The target is an antitoxin Xre/MbcA/ParS-like toxin-binding domain-containing protein from an unclassified Rhodanobacter, possibly a single domain of it: MNNSMSRLSSTPLRAHGSYPAIQCAATAAVLRWAARIDADDAHALNWFRTVQIHELGNKTAAELVRDGAHDEVIRFLEEIIAGCRG

The starting design is a minibinder of 76 residues: SEEDSEQFREGLIEMARFLERLYKSPDLSPELREVAIDFRDELIEVLADPGGLYNEKSFKRLEKAYERFMDRIESQ

Structure prediction before any mutation:
Amino acid sequence: MNNSMSRLSSTPLRAHGSYPAIQCAATAAVLRWAARIDADDAHALNWFRTVQIHELGNKTAAELVRDGAHDEVIRFLEEIIAGCRG
Amino acid sequence: SEEDSEQFREGLIEMARFLERLYKSPDLSPELREVAIDFRDELIEVLADPGGLYNEKSFKRLEKAYERFMDRIESQ
Repeated sequence: MNNSMSRLSSTPLRAHGSYPAIQCAATAAVLRWAARIDADDAHALNWFRTVQIHELGNKTAAELVRDGAHDEVIRFLEEIIAGCRG
Repeated sequence: SEEDSEQFREGLIEMARFLERLYKSPDLSPELREVAIDFRDELIEVLADPGGLYNEKSFKRLEKAYERFMDRIESQ
């Protein structure tokens, strides 16, 4: 499935030298979603670094991005947004 | 591999755009605004260099700017 490979970001699996760029990109994605909930970028940043997510092992979003689990954080945020709409 | 590099570039562009919105916020502390600007500037430098994603010095500067930014968030 050639088209599905475009989202895997295979660079982390090939070389450690690209991990900082991946963490930056993952951070951006998570923060973009978090800011959609609050509409306050500074609050989204504070949440990203400090608030433990019970559903995801009591890790902060920042810890989860470092673990390579940013997709799980985004899915969690998507569920909150869906719940907010009712 | 070039598709992977383009995906990373798009993510870095998204980060740069977020930082631009952030440091224009009136509620942001001067200290956090400074590190957000610095981080955004390093992102732009990496993005402007066609080989920037493979340049170890550029990555190290970007990583340091990212870590300074994250550290400052926690100290605010």

The site is largely helical. One target stretch presents the small side chains of Ala21, Cys24, Thr27 and Ala28, met by binder Phe59, Phe39, Leu62, Tyr66 and Met15. Beside it, target Leu31, Leu45 and Phe48 form a hydrophobic patch covered by binder Phe18, Leu22, Phe69, Met70 and Ile73. Target Arg32, Asp41 and Arg49 form salt bridges with binder Glu14, Arg21 and Glu74, respectively. Every structure and every verdict on binding here comes from computation, not measurement. Each trial alters the best design so far, called the parent, and is compared with it.

The first trial combines Gly11Gln, Met15Asn, Phe18Arg and Tyr66His, and is predicted to be severely damaging. In the parent, Met15 rests on target Thr27 and Ala28, and Phe18 on target Leu31, Asp41 and Leu45. Polar side chains probably suit these mostly nonpolar surfaces poorly, but the variant cannot be placed reliably on the target, and no single replacement can be blamed.

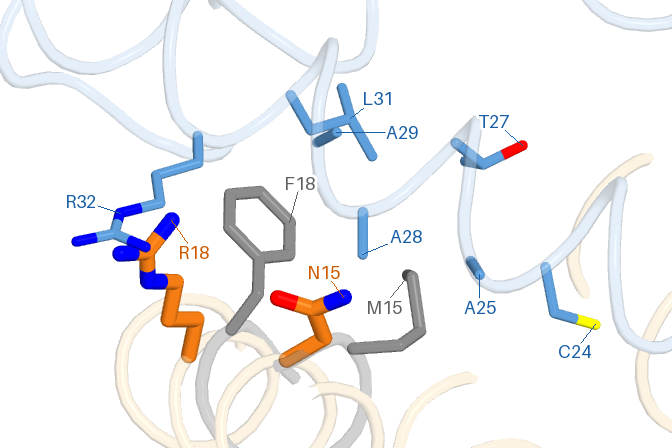
Met15Asn and Phe18Arg, overlaid on the parent's pose near target Thr27, Ala28 and Leu31, with old side chains gray, new ones orange and target residues blue. The close-ups each come from a single predicted structure, whose polar contacts are dashed; the text counts only contacts that most of the models share.

Met15Arg, Phe59Leu, Asp71Gly and Ile73Val together are also predicted to bind far worse. No dependable pose emerges. Arginine would bring a long, charged chain against target Thr27 and Ala28, while the smaller residues at binder positions 59 and 73 may cover less surface and glycine may loosen the third helix.

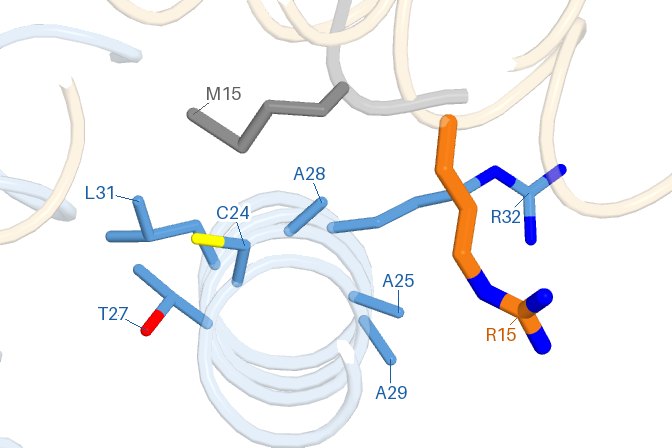
Met15Arg beside target Thr27, Ala28 and Leu31.

The combination of Ser25Arg, Phe59Met, Met70Phe and Gln76Glu is predicted to be advantageous and becomes the parent. Arg25 forms a salt bridge with target Asp40, where serine had no lasting contact. Phe70 lies against target Thr27, Leu45 and Phe48, spanning both parts of the site, whereas methionine met Phe48 and Arg49. Met59 touches target Ser18 and Pro20, Glu76 only grazes target Arg49, and binder Leu43 now reaches target Cys24. The charge pair and the added ring are plausible causes, though their shares cannot be separated here.

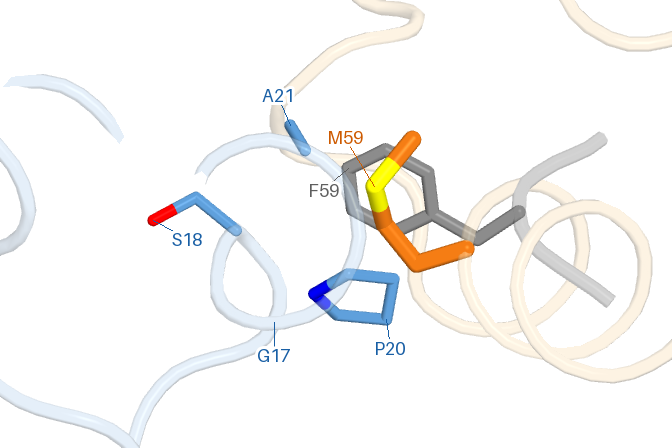
Phe59Met with target Gly17, Ser18, Pro20 and Ala21.

Lys60Ala is predicted to be tolerated, with no real gain, and is not kept. Neither side chain holds a contact with the target. Elsewhere, binder Leu22 settles on target Leu45 and binder Leu53 makes a backbone hydrogen bond to target Tyr19, without apparent benefit.

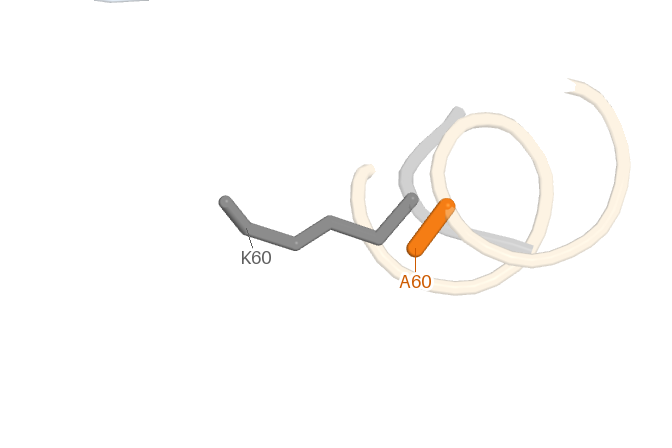
Lys60Ala, with no target residue near enough to draw.

With Leu22Ser, the design is predicted to bind far worse. Its position on the target becomes uncertain, although the parent's leucine only brushes target Leu45. So slight a contact does not explain the loss; the leucine may instead support the binder's own hydrophobic packing, which a small polar serine could not do.

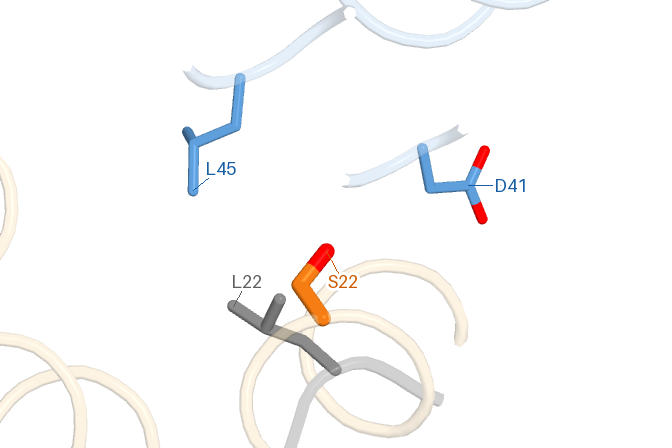
Leu22Ser near target Asp41 and Leu45.

A trial of Phe18Val, Glu56Asp, Leu62Lys and Ile73Arg is predicted to be highly damaging. The complex is too uncertain to read, but the parent's contacts suggest why. Valine lacks the reach of Phe18 across target Leu31 and Leu45, and charges replace the hydrocarbon that Leu62 and Ile73 offer to target Cys24 and Leu45.

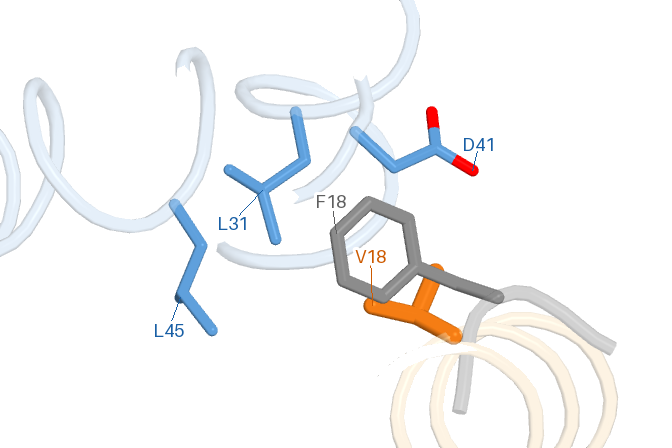
Phe18Val facing target Leu31, Asp41 and Leu45.

Leu12Val, Met15Leu, Glu56Pro and Tyr66Asn yield a design predicted to bind worse. Val12 loses leucine's hold on target Ala21 and Cys24, Leu15 exchanges target Thr27 for Cys24, and Asn66 lacks tyrosine's hydrogen bond to target Thr27. The binder shifts, and its Phe8 leaves target Ile22. Shorter side chains may fill the space over these small target residues less well.

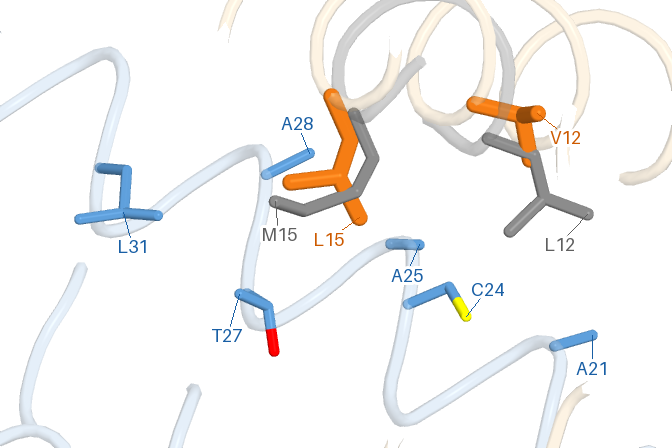
Met15Leu and Leu12Val along target Ala21, Cys24, Thr27 and Ala28.

On its own, Tyr66Arg is predicted to be neutral, so the parent stands. Arginine stays against target Gln23 but gives up the contact with target Cys24 and the hydrogen bond to target Thr27. That bond therefore seems dispensable, at least when a long side chain remains.

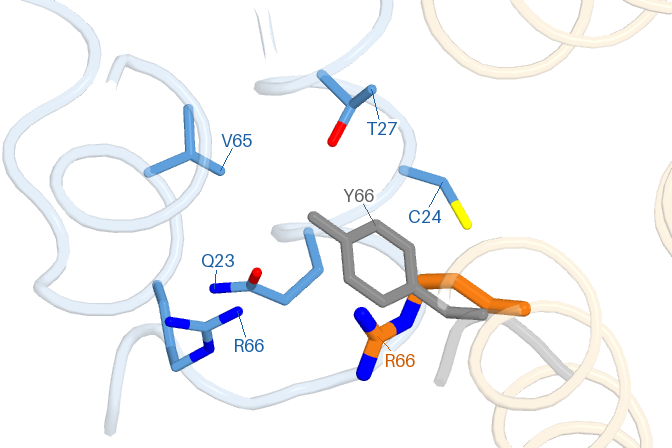
Binder Tyr66Arg near target Gln23, Cys24 and Thr27.

Phe69Tyr is predicted to be damaging. Phenylalanine sits against target Leu45, which tyrosine scarcely reaches, and closer contact from binder Leu22 does not compensate. The added hydroxyl is probably hard to accommodate in this nonpolar setting.

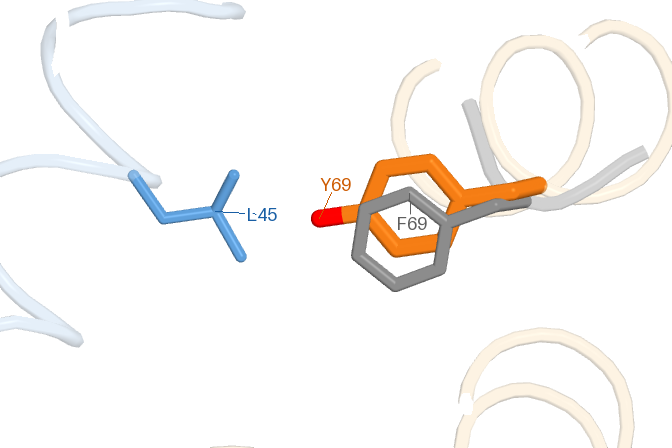
Phe69Tyr beside target Leu45.

The replacement Tyr66Trp is predicted to bind about as well as the parent and is not adopted. Tryptophan preserves the contacts with target Gln23 and Cys24 and the hydrogen bond to target Thr27. It also reaches target Arg66, as does binder Phe70. The position seems to have room for a larger ring, but additional contact need not mean improvement.

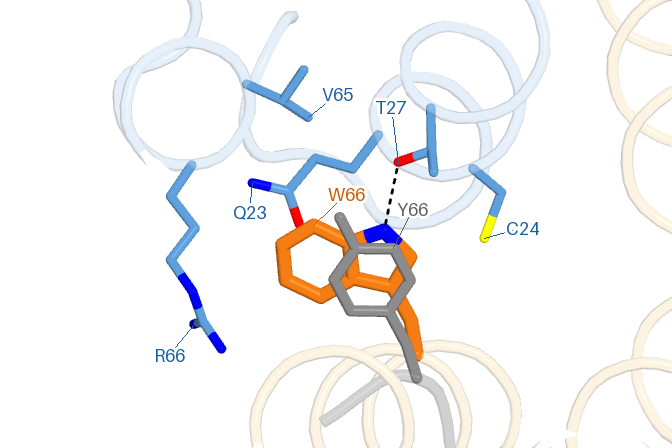
Binder Tyr66Trp among target Gln23, Cys24, Thr27 and Arg66.

Ser1Asp, Leu12Phe, Phe39Tyr and Tyr54Phe are jointly predicted to be very damaging. The variant finds no well-defined placement. In the parent, Ser1 and Tyr54 have no persistent target contact, whereas Leu12 and Phe39 converge on target Cys24. Extra bulk and a new hydroxyl at that shared spot are the likelier causes.

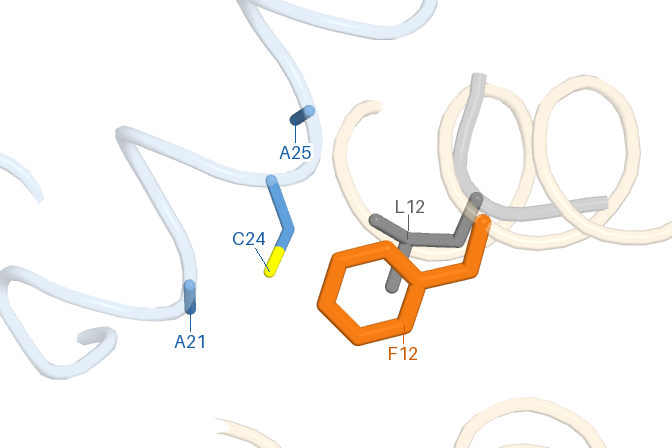
Leu12Phe opposite target Ala21, Cys24 and Ala25.

A design carrying Met15Tyr, Phe18Met, Tyr66Arg and Phe70Met is predicted to bind worse. Tyr15 adds a contact with target Cys24, which binder Arg66 also touches, but Met18 loses target Leu31 and Met70 loses target Thr27 and Leu45. Since Tyr66Arg alone is tolerated, suspicion falls on the other replacements, especially the removal of both phenylalanines from the hydrophobic patch.

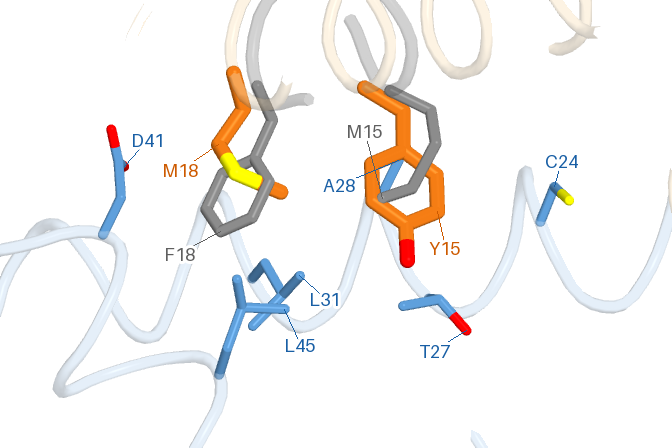
Met15Tyr and Phe18Met with target Cys24, Ala28, Leu31 and Leu45.

Ser5Glu, Met15Leu, Asn55Asp and Tyr66Asn are predicted to be damaging as a set. Binder positions 5 and 55 stay out of steady contact. Leu15 again trades target Thr27 for Cys24, and Asn66 hydrogen-bonds to target Gln23 instead of Thr27. The binder moves, and its Leu43 parts from target Cys24. Both trials containing Met15Leu and Tyr66Asn thus alter the pose, which implicates the pair without distinguishing between them.

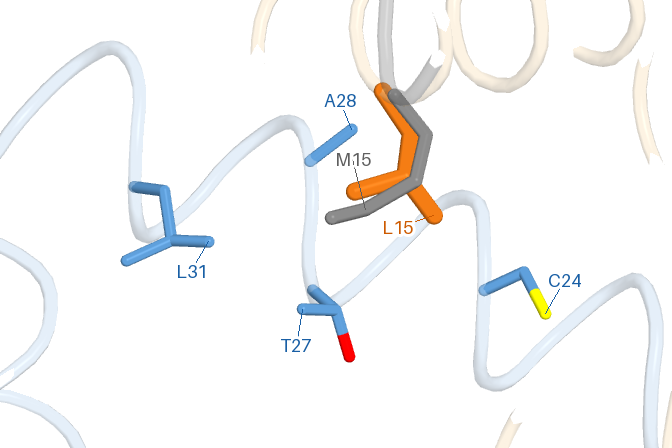
Met15Leu near target Cys24, Thr27, Ala28 and Leu31.

With Leu43Ala, Leu53Gln, Tyr66His and Ile73Val, predicted binding is far worse. There is no trustworthy pose to inspect. The replacements shrink Leu43 and Tyr66, which meet target Cys24, and Ile73, which meets target Leu45 and Arg49, so they may thin the packing in both parts of the site at once.

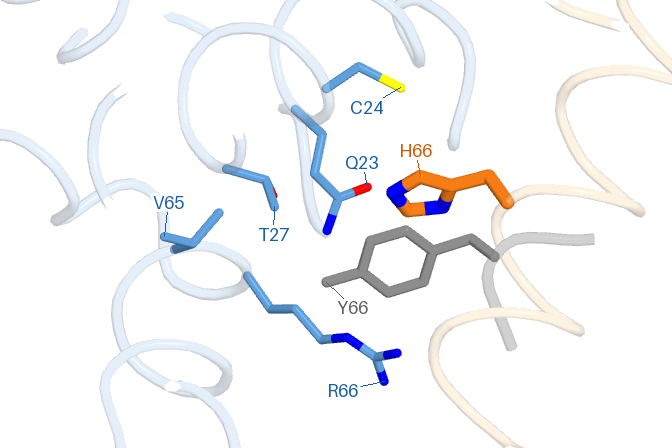
Binder Tyr66His beside target Gln23, Cys24 and Thr27.

Phe8Thr is predicted to be strongly advantageous and is carried forward. Phenylalanine lay against target Ile22, while threonine meets target Ala21. Binder Leu62 gains contact with target Pro20 and Ala21, and binder Leu22 with target Leu45. One reading is that the bulky ring held the binder slightly away, and a compact side chain lets the whole face settle.

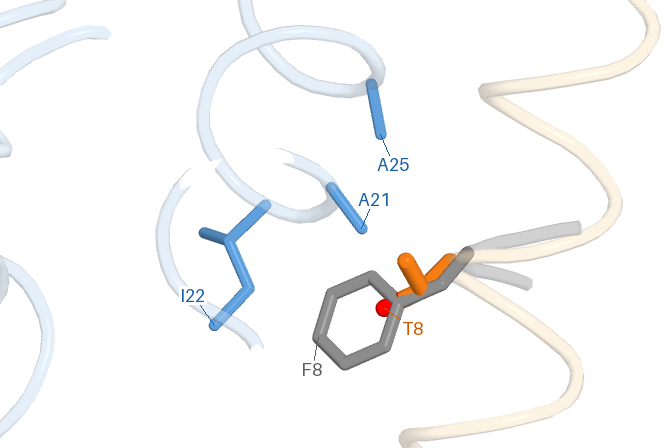
Phe8Thr with target Ala21, Ile22 and Ala25.

Against this new parent, Leu12Ala, Glu14Leu, Met59Phe and Asp71Tyr are predicted to be severely damaging. No credible arrangement of the complex results. The replacements remove the acids that pair with target Arg32 and Arg49 from positions 14 and 71, and cut back the leucine on target Ala21 and Cys24. Any of these could matter, as could the return of a rigid ring near target Pro20.

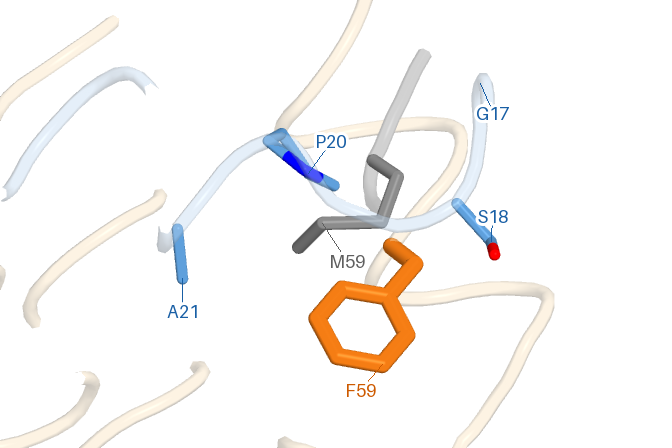
Met59Phe near target Gly17, Ser18, Pro20 and Ala21.

The Glu74Met variant is predicted to bind worse. Methionine still lies along target Arg49 but cannot form glutamate's salt bridge, and binder Glu14 loses touch with target Ala28. The value of position 74 appears to lie in its negative charge.

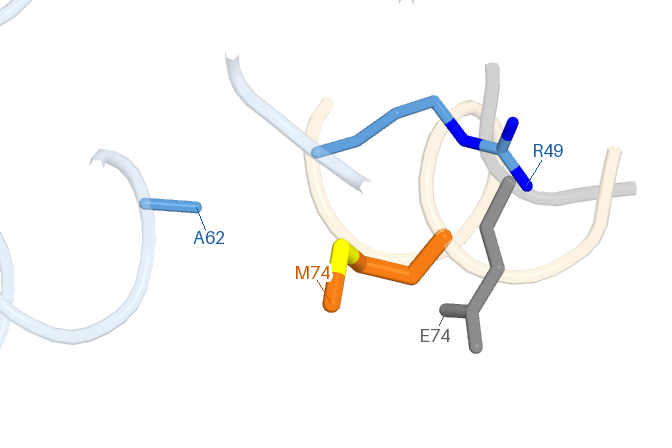
Glu74Met with target Arg49 and Ala62.

Glu63Arg is predicted to be advantageous and joins the parent. Arginine keeps the contact with target Pro20 and adds a hydrogen bond to the backbone of target Ser18. Binder Leu53 and Met59 now engage target Tyr19, although a few contacts elsewhere lapse. Unlike glutamate, arginine can donate a hydrogen bond to a backbone carbonyl, which probably helps it secure this target loop.

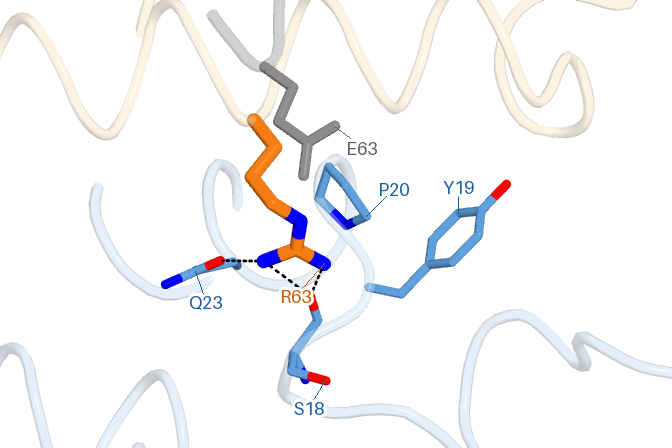
Glu63Arg beside target Ser18, Tyr19, Pro20 and Gln23.

Arg25Glu is predicted to be highly damaging. The salt bridge to target Asp40 disappears, glutamate finds no stable partner, and binder Glu74 loses its packing against target Arg49. Repulsion from target Asp40 and Asp41 may add to the loss. The result supports a role for the earlier Ser25Arg, although reversing a charge is a harsher test than removing it.

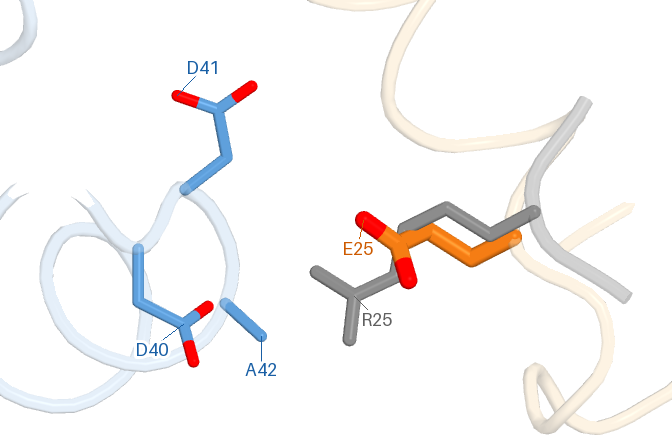
Arg25Glu near target Asp40, Asp41 and Ala42.

The best design overall, predicted to bind far better than the start, carries Phe8Thr, Ser25Arg, Phe59Met, Glu63Arg, Met70Phe and Gln76Glu: SEEDSEQTREGLIEMARFLERLYKRPDLSPELREVAIDFRDELIEVLADPGGLYNEKSMKRLRKAYERFFDRIESE

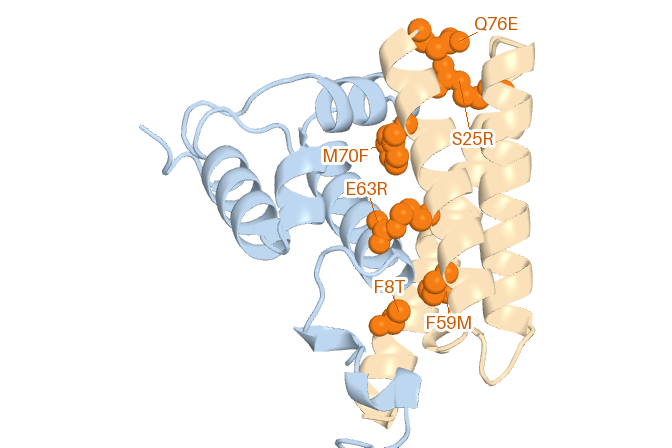
The final complex, with the target pale blue, the binder pale orange and side chains that differ from the start as orange spheres.

For this target, the predictions favor a broad hydrophobic face. Binder Leu12, Met15, Phe39, Leu43 and Leu62 cover the small residues around target Cys24 and Ala28, while binder Phe18, Leu22, Phe69, Phe70 and Ile73 surround target Leu45. Added polarity is unfavorable at binder positions 22 and 69, and combined replacements suggest avoiding charges or shorter side chains across the rest of this face. Bulk is not always rewarded: position 8 does much better with threonine than with phenylalanine. Position 66 accepts tyrosine, tryptophan or arginine, while asparagine and histidine appear only in unfavorable combinations.

Around that face, the predictions favor complementary polar groups: arginine at binder position 25 for target Asp40, an acid at 74 for target Arg49, and arginine at 63 for the backbone of target Ser18. Binder Asp4, Glu14, Arg21 and Asp71 also pair with target Arg14, Arg32, Asp41 and Arg49, though none is tested alone. The favored binder keeps these charges matched, and in particular avoids placing an acid opposite target Asp40.